The target is a SKP1 component POZ domain-containing protein from the liverwort Marchantia polymorpha. Its binding site is a largely helical surface with adjoining loops, and the binder is a 72-residue minibinder. All structures and changes in binding described here are computational predictions, unconfirmed by measurement.

Target sequence: MDTEYTLKSGDGKMFEVGMEVVSHCQLLQFVIEDTCSSLIPTPMVNGETLRDFIKLAKAMDSHPEICKEYLLNVDLPILVQLIAAADYLICTKFLELAVKVANDRVSEESCLDMLNKHLSPSRSGHYANILVEMRSMKV

Starting binder: GYAELYALFDALVRRGLADGDSEDEILDEVEELVEDYHPNGDIEDYEEDLALLRAQTRAIMAIYNKFREAAN

The binder's first helix lies against target residues P43, M44, Y88 and S120 to S122. Its third helix runs from target P41 across F30 and I90 to H126. Every mutation is in the binder, and each step begins from the best design so far.

Step 1 makes Y6->Q, E48->Y and A59->E. Y6 rests on target M44 and Y88, E48 on P41, and A59 on Q26, F30 and I90. The prediction: a much worse binder. No reliable complex emerges. Losing an aromatic ring and pushing a charge between nonpolar groups could both be costly.

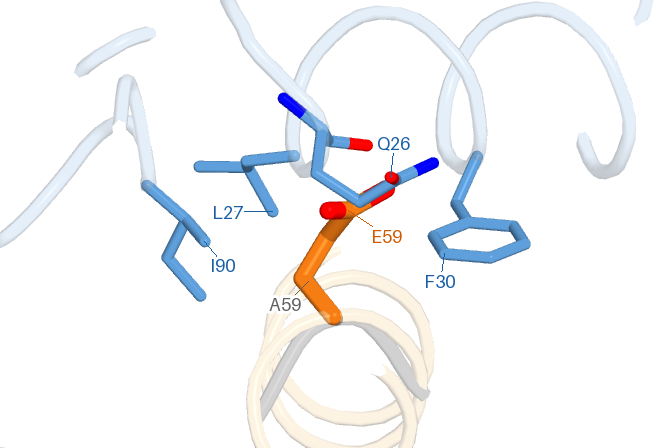
A59->E beside target Q26, L27, F30 and I90, with the old side chain gray, the new one orange and target residues blue. Here and below, any dashes link polar atoms that lie close in one sampled model; some don't hold up in repeat predictions, and the text doesn't count them.

Step 2 combines R14->S, A59->V and F67->W. R14 touches target P121 and S122, A59 sits against F30 and its neighbors, and F67 covers G125, H126 and N129. Relative to the best design so far, this is predicted to be a poorer binder. S14 hydrogen-bonds to the target's S122 backbone and V59 keeps alanine's partners, but W67 misses N129 and binder Q56 stops packing on Y88. The larger valine may shift the helix.

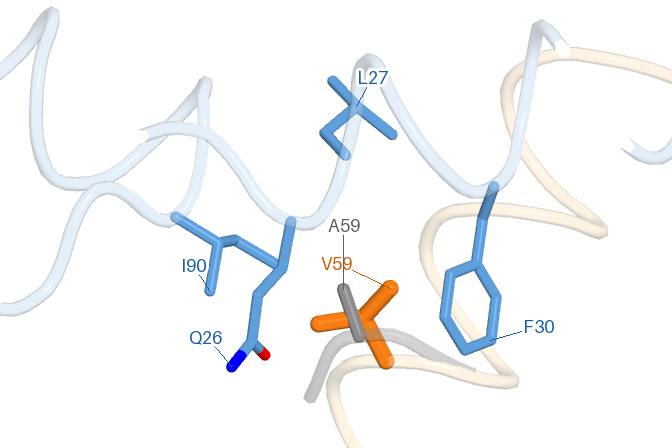
A59->V beside target Q26, L27, F30 and I90.

Step 3 pairs R14->K, at the target's P121 and S122, with A55->M, where alanine meets F30 and V31. Carrying both, the modelled complex appears far less stable, and its geometry is uncertain. Methionine may be too long for a place where the helices approach closely.

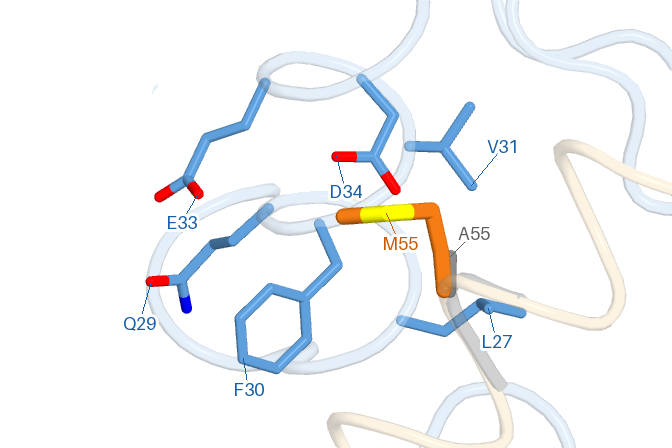
A55->M among target L27, F30, V31 and D34.

Step 4 tests Y6->F and V13->I. Y6 lies on target M44 and Y88, while V13 only grazes S122. With these mutations, predicted affinity falls sharply, and the binder has no dependable placement. Both changes are conservative, and the contacts do not explain so large a loss, although the tyrosine hydroxyl might matter.

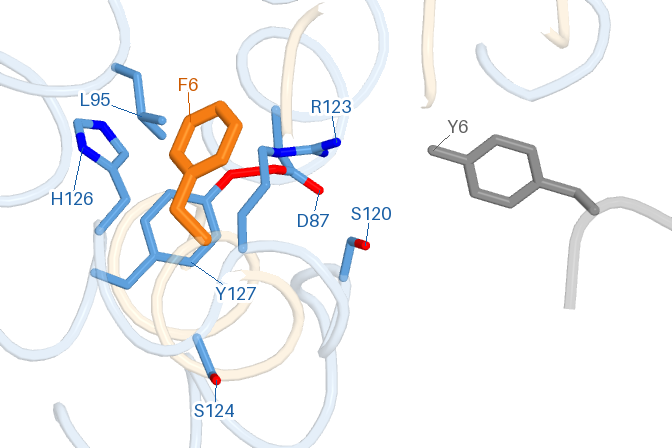
Y6->F with target D87, S120, R123 and H126.

Step 5 brings Y2->V and A59->I. Y2 covers target P43 and M44, and A59 faces Q26, F30 and I90. The computed result: a far worse binder, with no convincing docked arrangement. Valine probably cannot span the surface that tyrosine covers, while isoleucine may crowd position 59.

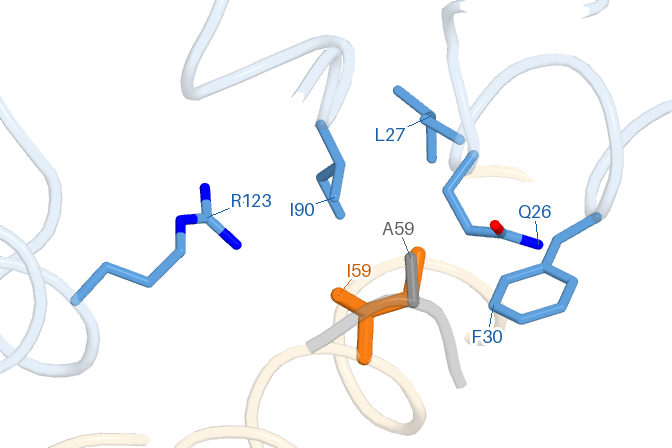
A59->I beside target Q26, F30 and I90.

Step 6 makes Q56->I and F67->E. Q56 lies against target L27 and Y88 and hydrogen-bonds to the Y88 backbone; F67 rests on G125, H126 and N129. The pair is expected to make a much poorer binder than the best design so far. The complex is poorly defined. Isoleucine has no side-chain donor, so it may leave the target's backbone without a partner.

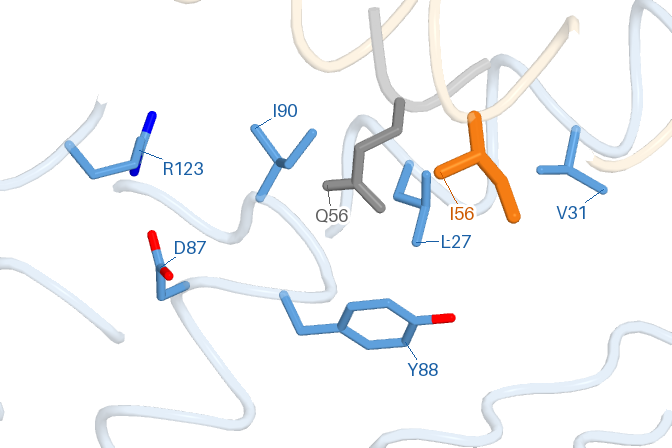
Q56->I near target L27, Y88 and I90.

Step 7 exchanges two rings through Y6->H and F67->Y, which replace the residues on target M44 and Y88 and on G125, H126 and N129, respectively. Carrying them, the complex appears less stable in the prediction. H6 retains both partners, but Y67 merely brushes N129. Reduced packing there, or the smaller ring at position 6, could be responsible.

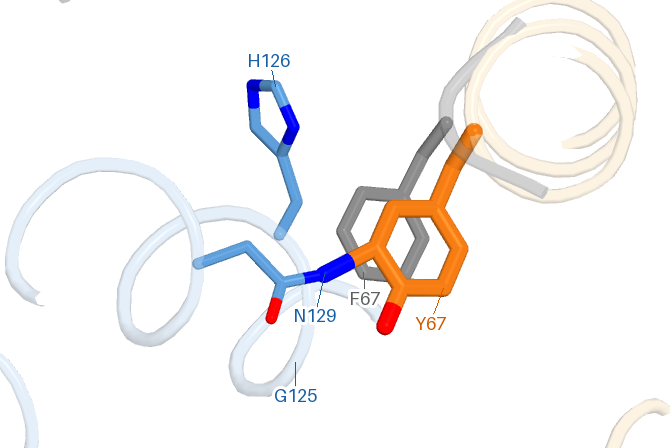
F67->Y near target G125, H126 and N129.

Step 8 combines Y6->M, A55->R and I60->S. Y6 contacts target M44 and Y88, A55 contacts F30 and V31, and I60 contacts R123. With this set, computed affinity drops steeply, leaving no trustworthy structure. Arginine, like methionine earlier, may not fit at position 55, though the other mutations also give up packing surface.

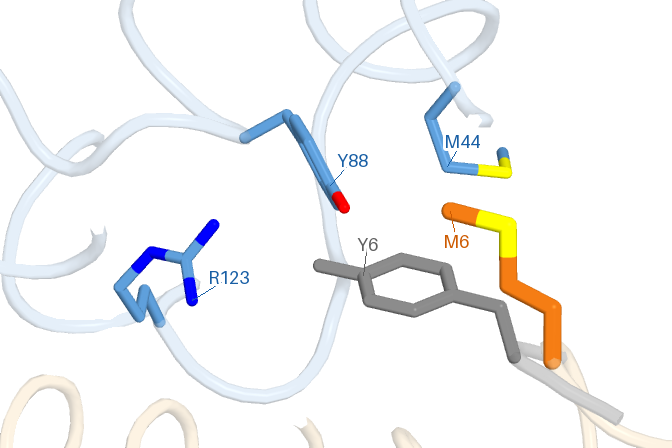
Y6->M near target M44, Y88 and R123.

Step 9 introduces A62->K and F67->R. A62 has no steady contact with the target, whereas F67 lies across G125, H126 and N129. The prediction: a better binder. K62 reaches target Q26, packing against it and forming a hydrogen bond, while R67 rests on N129. A hydrogen bond to target S120 also passes from binder D10 to Y6. Long, flexible side chains with charged tips plausibly suit these polar edges, though their contributions cannot be separated. Both mutations are carried forward.

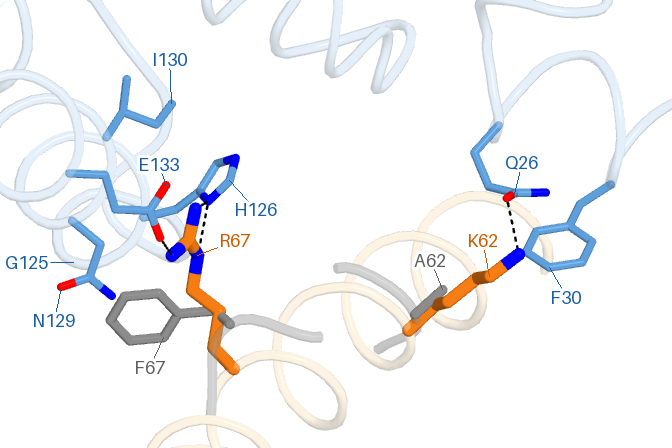
F67->R and A62->K with target Q26, F30, H126 and N129.

Step 10 makes V13->G and Q56->F. V13 just reaches target S122, and Q56 supplies the hydrogen bond to the Y88 backbone. Relative to the new best design so far, the variant is predicted to bind far more weakly, with no settled orientation. Phenylalanine cannot make that bond, and glycine may loosen the first helix.

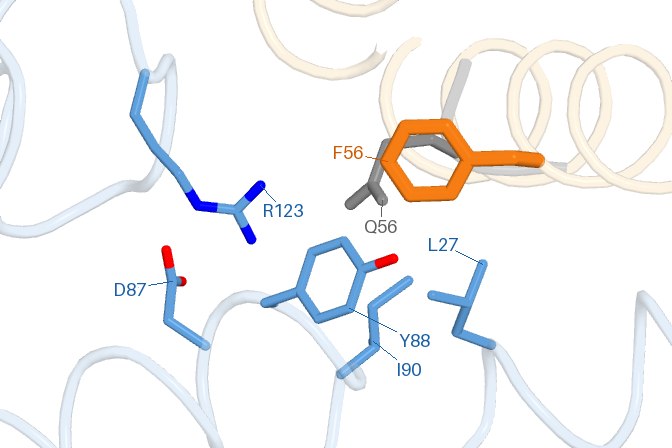
Q56->F near target L27, Y88 and I90.

Step 11 pairs D10->Q with A59->Y. D10 packs on target S120 and S122 and hydrogen-bonds to S122, including its backbone; A59 nestles against Q26, F30 and I90. Carrying this pair, the modelled complex appears much less stable and cannot be reliably positioned. Glutamine may disturb the short-range polar contacts, and tyrosine probably overfills alanine's space.

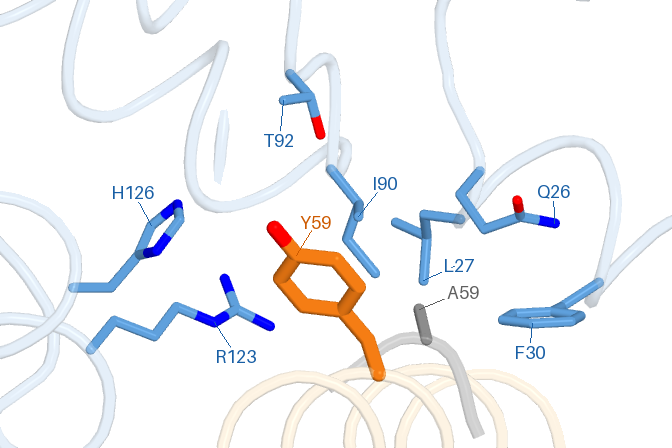
A59->Y among target Q26, F30, I90 and R123.

Step 12 tests A3->E, D45->E and Q56->H. A3 touches target M44, D45 has no lasting partner, and Q56 engages L27 and Y88. With these changes, predicted affinity falls. H56 preserves the backbone hydrogen bond and adds target I90, E45 remains unengaged, and binder D10 stops packing on S120. E3 still meets M44, but its charge may suit that nonpolar side chain poorly.

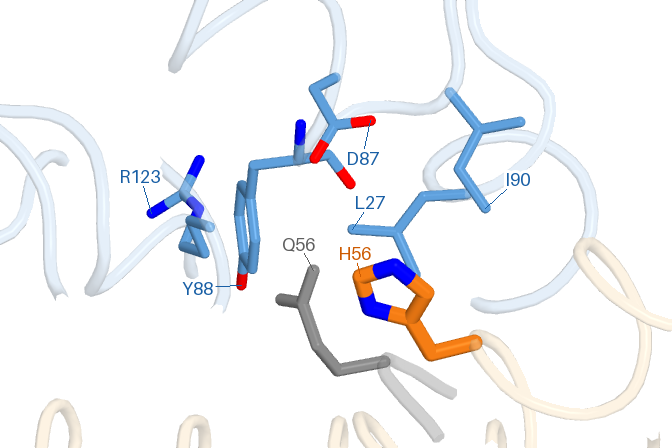
Q56->H near target L27, Y88 and I90.

Step 13 makes Y2->R and E48->P, replacing the residues on target P43 and M44 and on P41. The expected result: a much worse binder, for which no credible complex is found. Arginine removes an aromatic face from a nonpolar patch, and proline may distort the third helix.

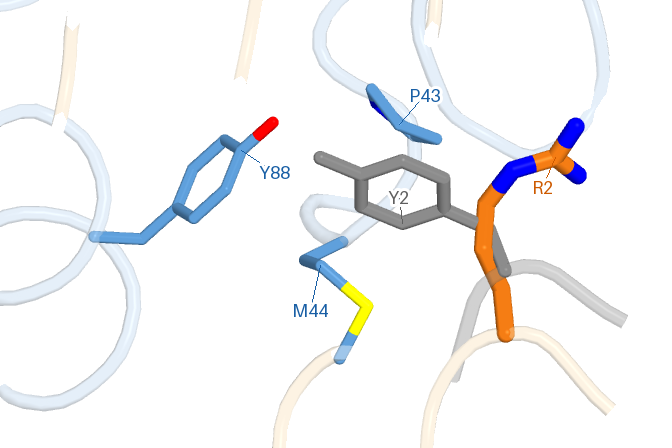
Y2->R near target P43, M44 and Y88.

Step 14 combines V13->K, R14->F and R67->K. V13 skims target S122, R14 touches P121 and S122, and R67 touches N129. Relative to the best design so far, the combination makes a far poorer binder in the model. K13 approaches the positive target R123, while F14 and K67 find no steady partners. Binder K62 gains F30, but Y6 and D10 each lose a hydrogen bond and Q56 stops packing on Y88. Charge repulsion may be unsettling the first helix.

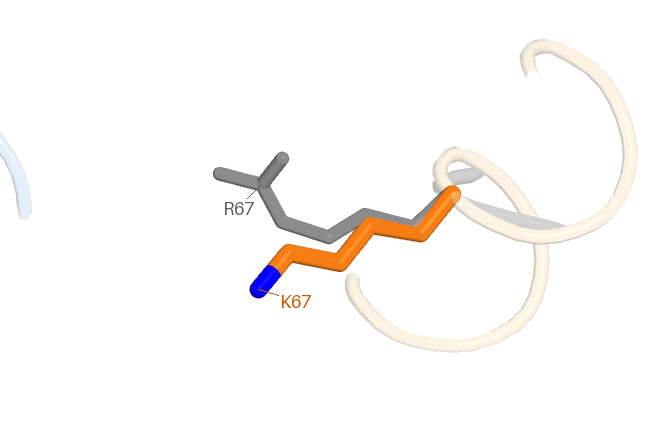
R67->K, with no target residue near enough to be drawn.

Step 15 brings Y2->F, L17->Q and R58->L. Y2 lies on target P43 and M44, L17 grazes S122, and R58 packs on F30 while forming salt bridges with E33 and D34. Carrying all three, the predicted complex appears far less stable, and its arrangement is unclear. Leucine cannot pair with the two acids, which is a likely cost.

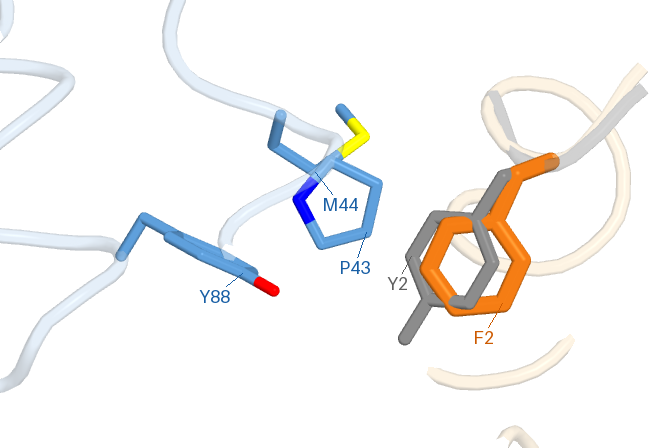
Y2->F near target P43, M44 and Y88.

Step 16 makes I43->E, Q56->H and I63->L. Binder I43 has no regular target contact, Q56 engages L27 and Y88, and I63 rests on I90 and H126. With these mutations, predicted affinity rises. H56 again keeps the backbone hydrogen bond and adds I90, L63 lightly touches I90 and T92, and E43 remains unengaged. Binder K62 gains F30, although Y6 loses its bond to S120 and D10 and R14 lose some packing. Histidine offers both a donor and a ring, but it also appears in the weaker step 12, so the accompanying mutations evidently matter. All three are carried forward.

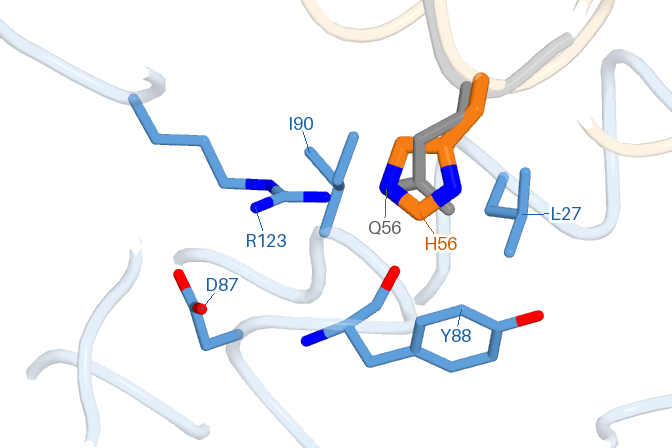
Q56->H beside target L27, D87, Y88 and I90.

Step 17 pairs L52->A with Y64->K. L52 covers target P41 and P43, while Y64 has no consistent contact. The prediction: a much worse binder than the best design so far, with no well-defined complex. Alanine probably leaves a gap against the prolines, and losing Y64 might affect the binder's own fold.

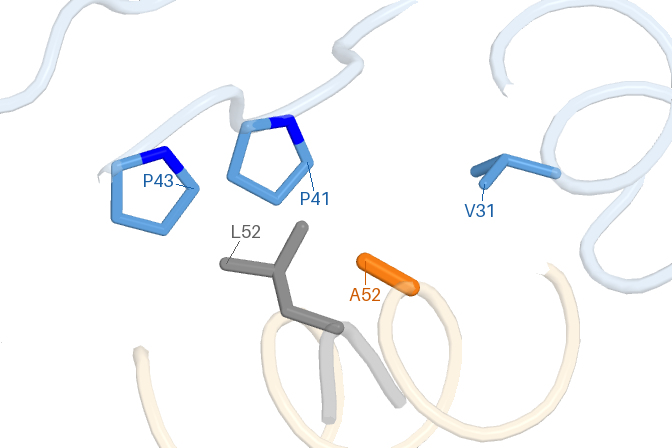
L52->A near target V31, P41 and P43.

Step 18 tests A51->D and R58->F. A51 brushes target T35, and R58 engages F30, E33 and D34. Relative to the best design so far, the pair is expected to weaken binding greatly, and no reliable placement results. Removing the salt bridges while adding an acid nearby probably mismatches this negative patch.

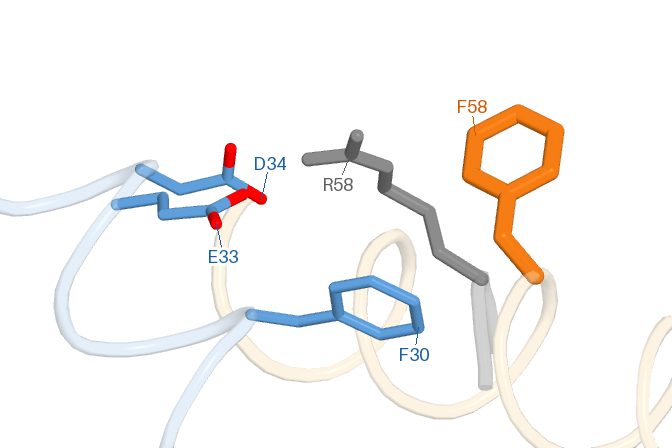
R58->F near target F30, E33 and D34.

The best design overall comes from step 16. It carries I43->E, Q56->H, A62->K, I63->L and F67->R, has a confidently modelled interface, and is predicted to bind far better than the starting design.

Final binder: GYAELYALFDALVRRGLADGDSEDEILDEVEELVEDYHPNGDEEDYEEDLALLRAHTRAIMKLYNKRREAAN

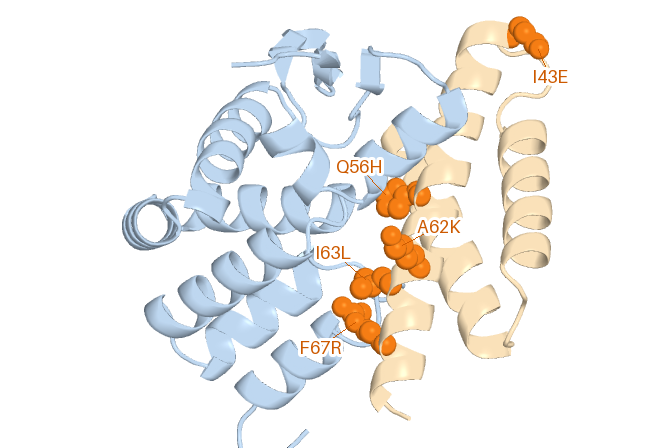
The final complex, with the target pale blue, the binder pale orange and side chains that differ from the start shown as orange spheres.

Because every step changes several residues, the preferences of single positions remain inferences. On the first helix, the predictions favor keeping binder Y2 and Y6 against target P43, M44 and Y88, a small uncharged residue at position 3, and D10 to hydrogen-bond with S120 and S122. On the third helix, they favor L52 over the target's prolines and alanines at 55 and 59, close against F30. Position 56 appears to need a hydrogen-bond donor, histidine or glutamine, for the target's Y88 backbone. Long basic side chains suit the edges: binder R58 at target E33 and D34, K62 at Q26, and R67 at H126 in the final model.

The predictions argue against enlarging the two central alanines, placing purely nonpolar residues at 56 or 58, putting proline within the third helix, or bringing positive charge close to target R123.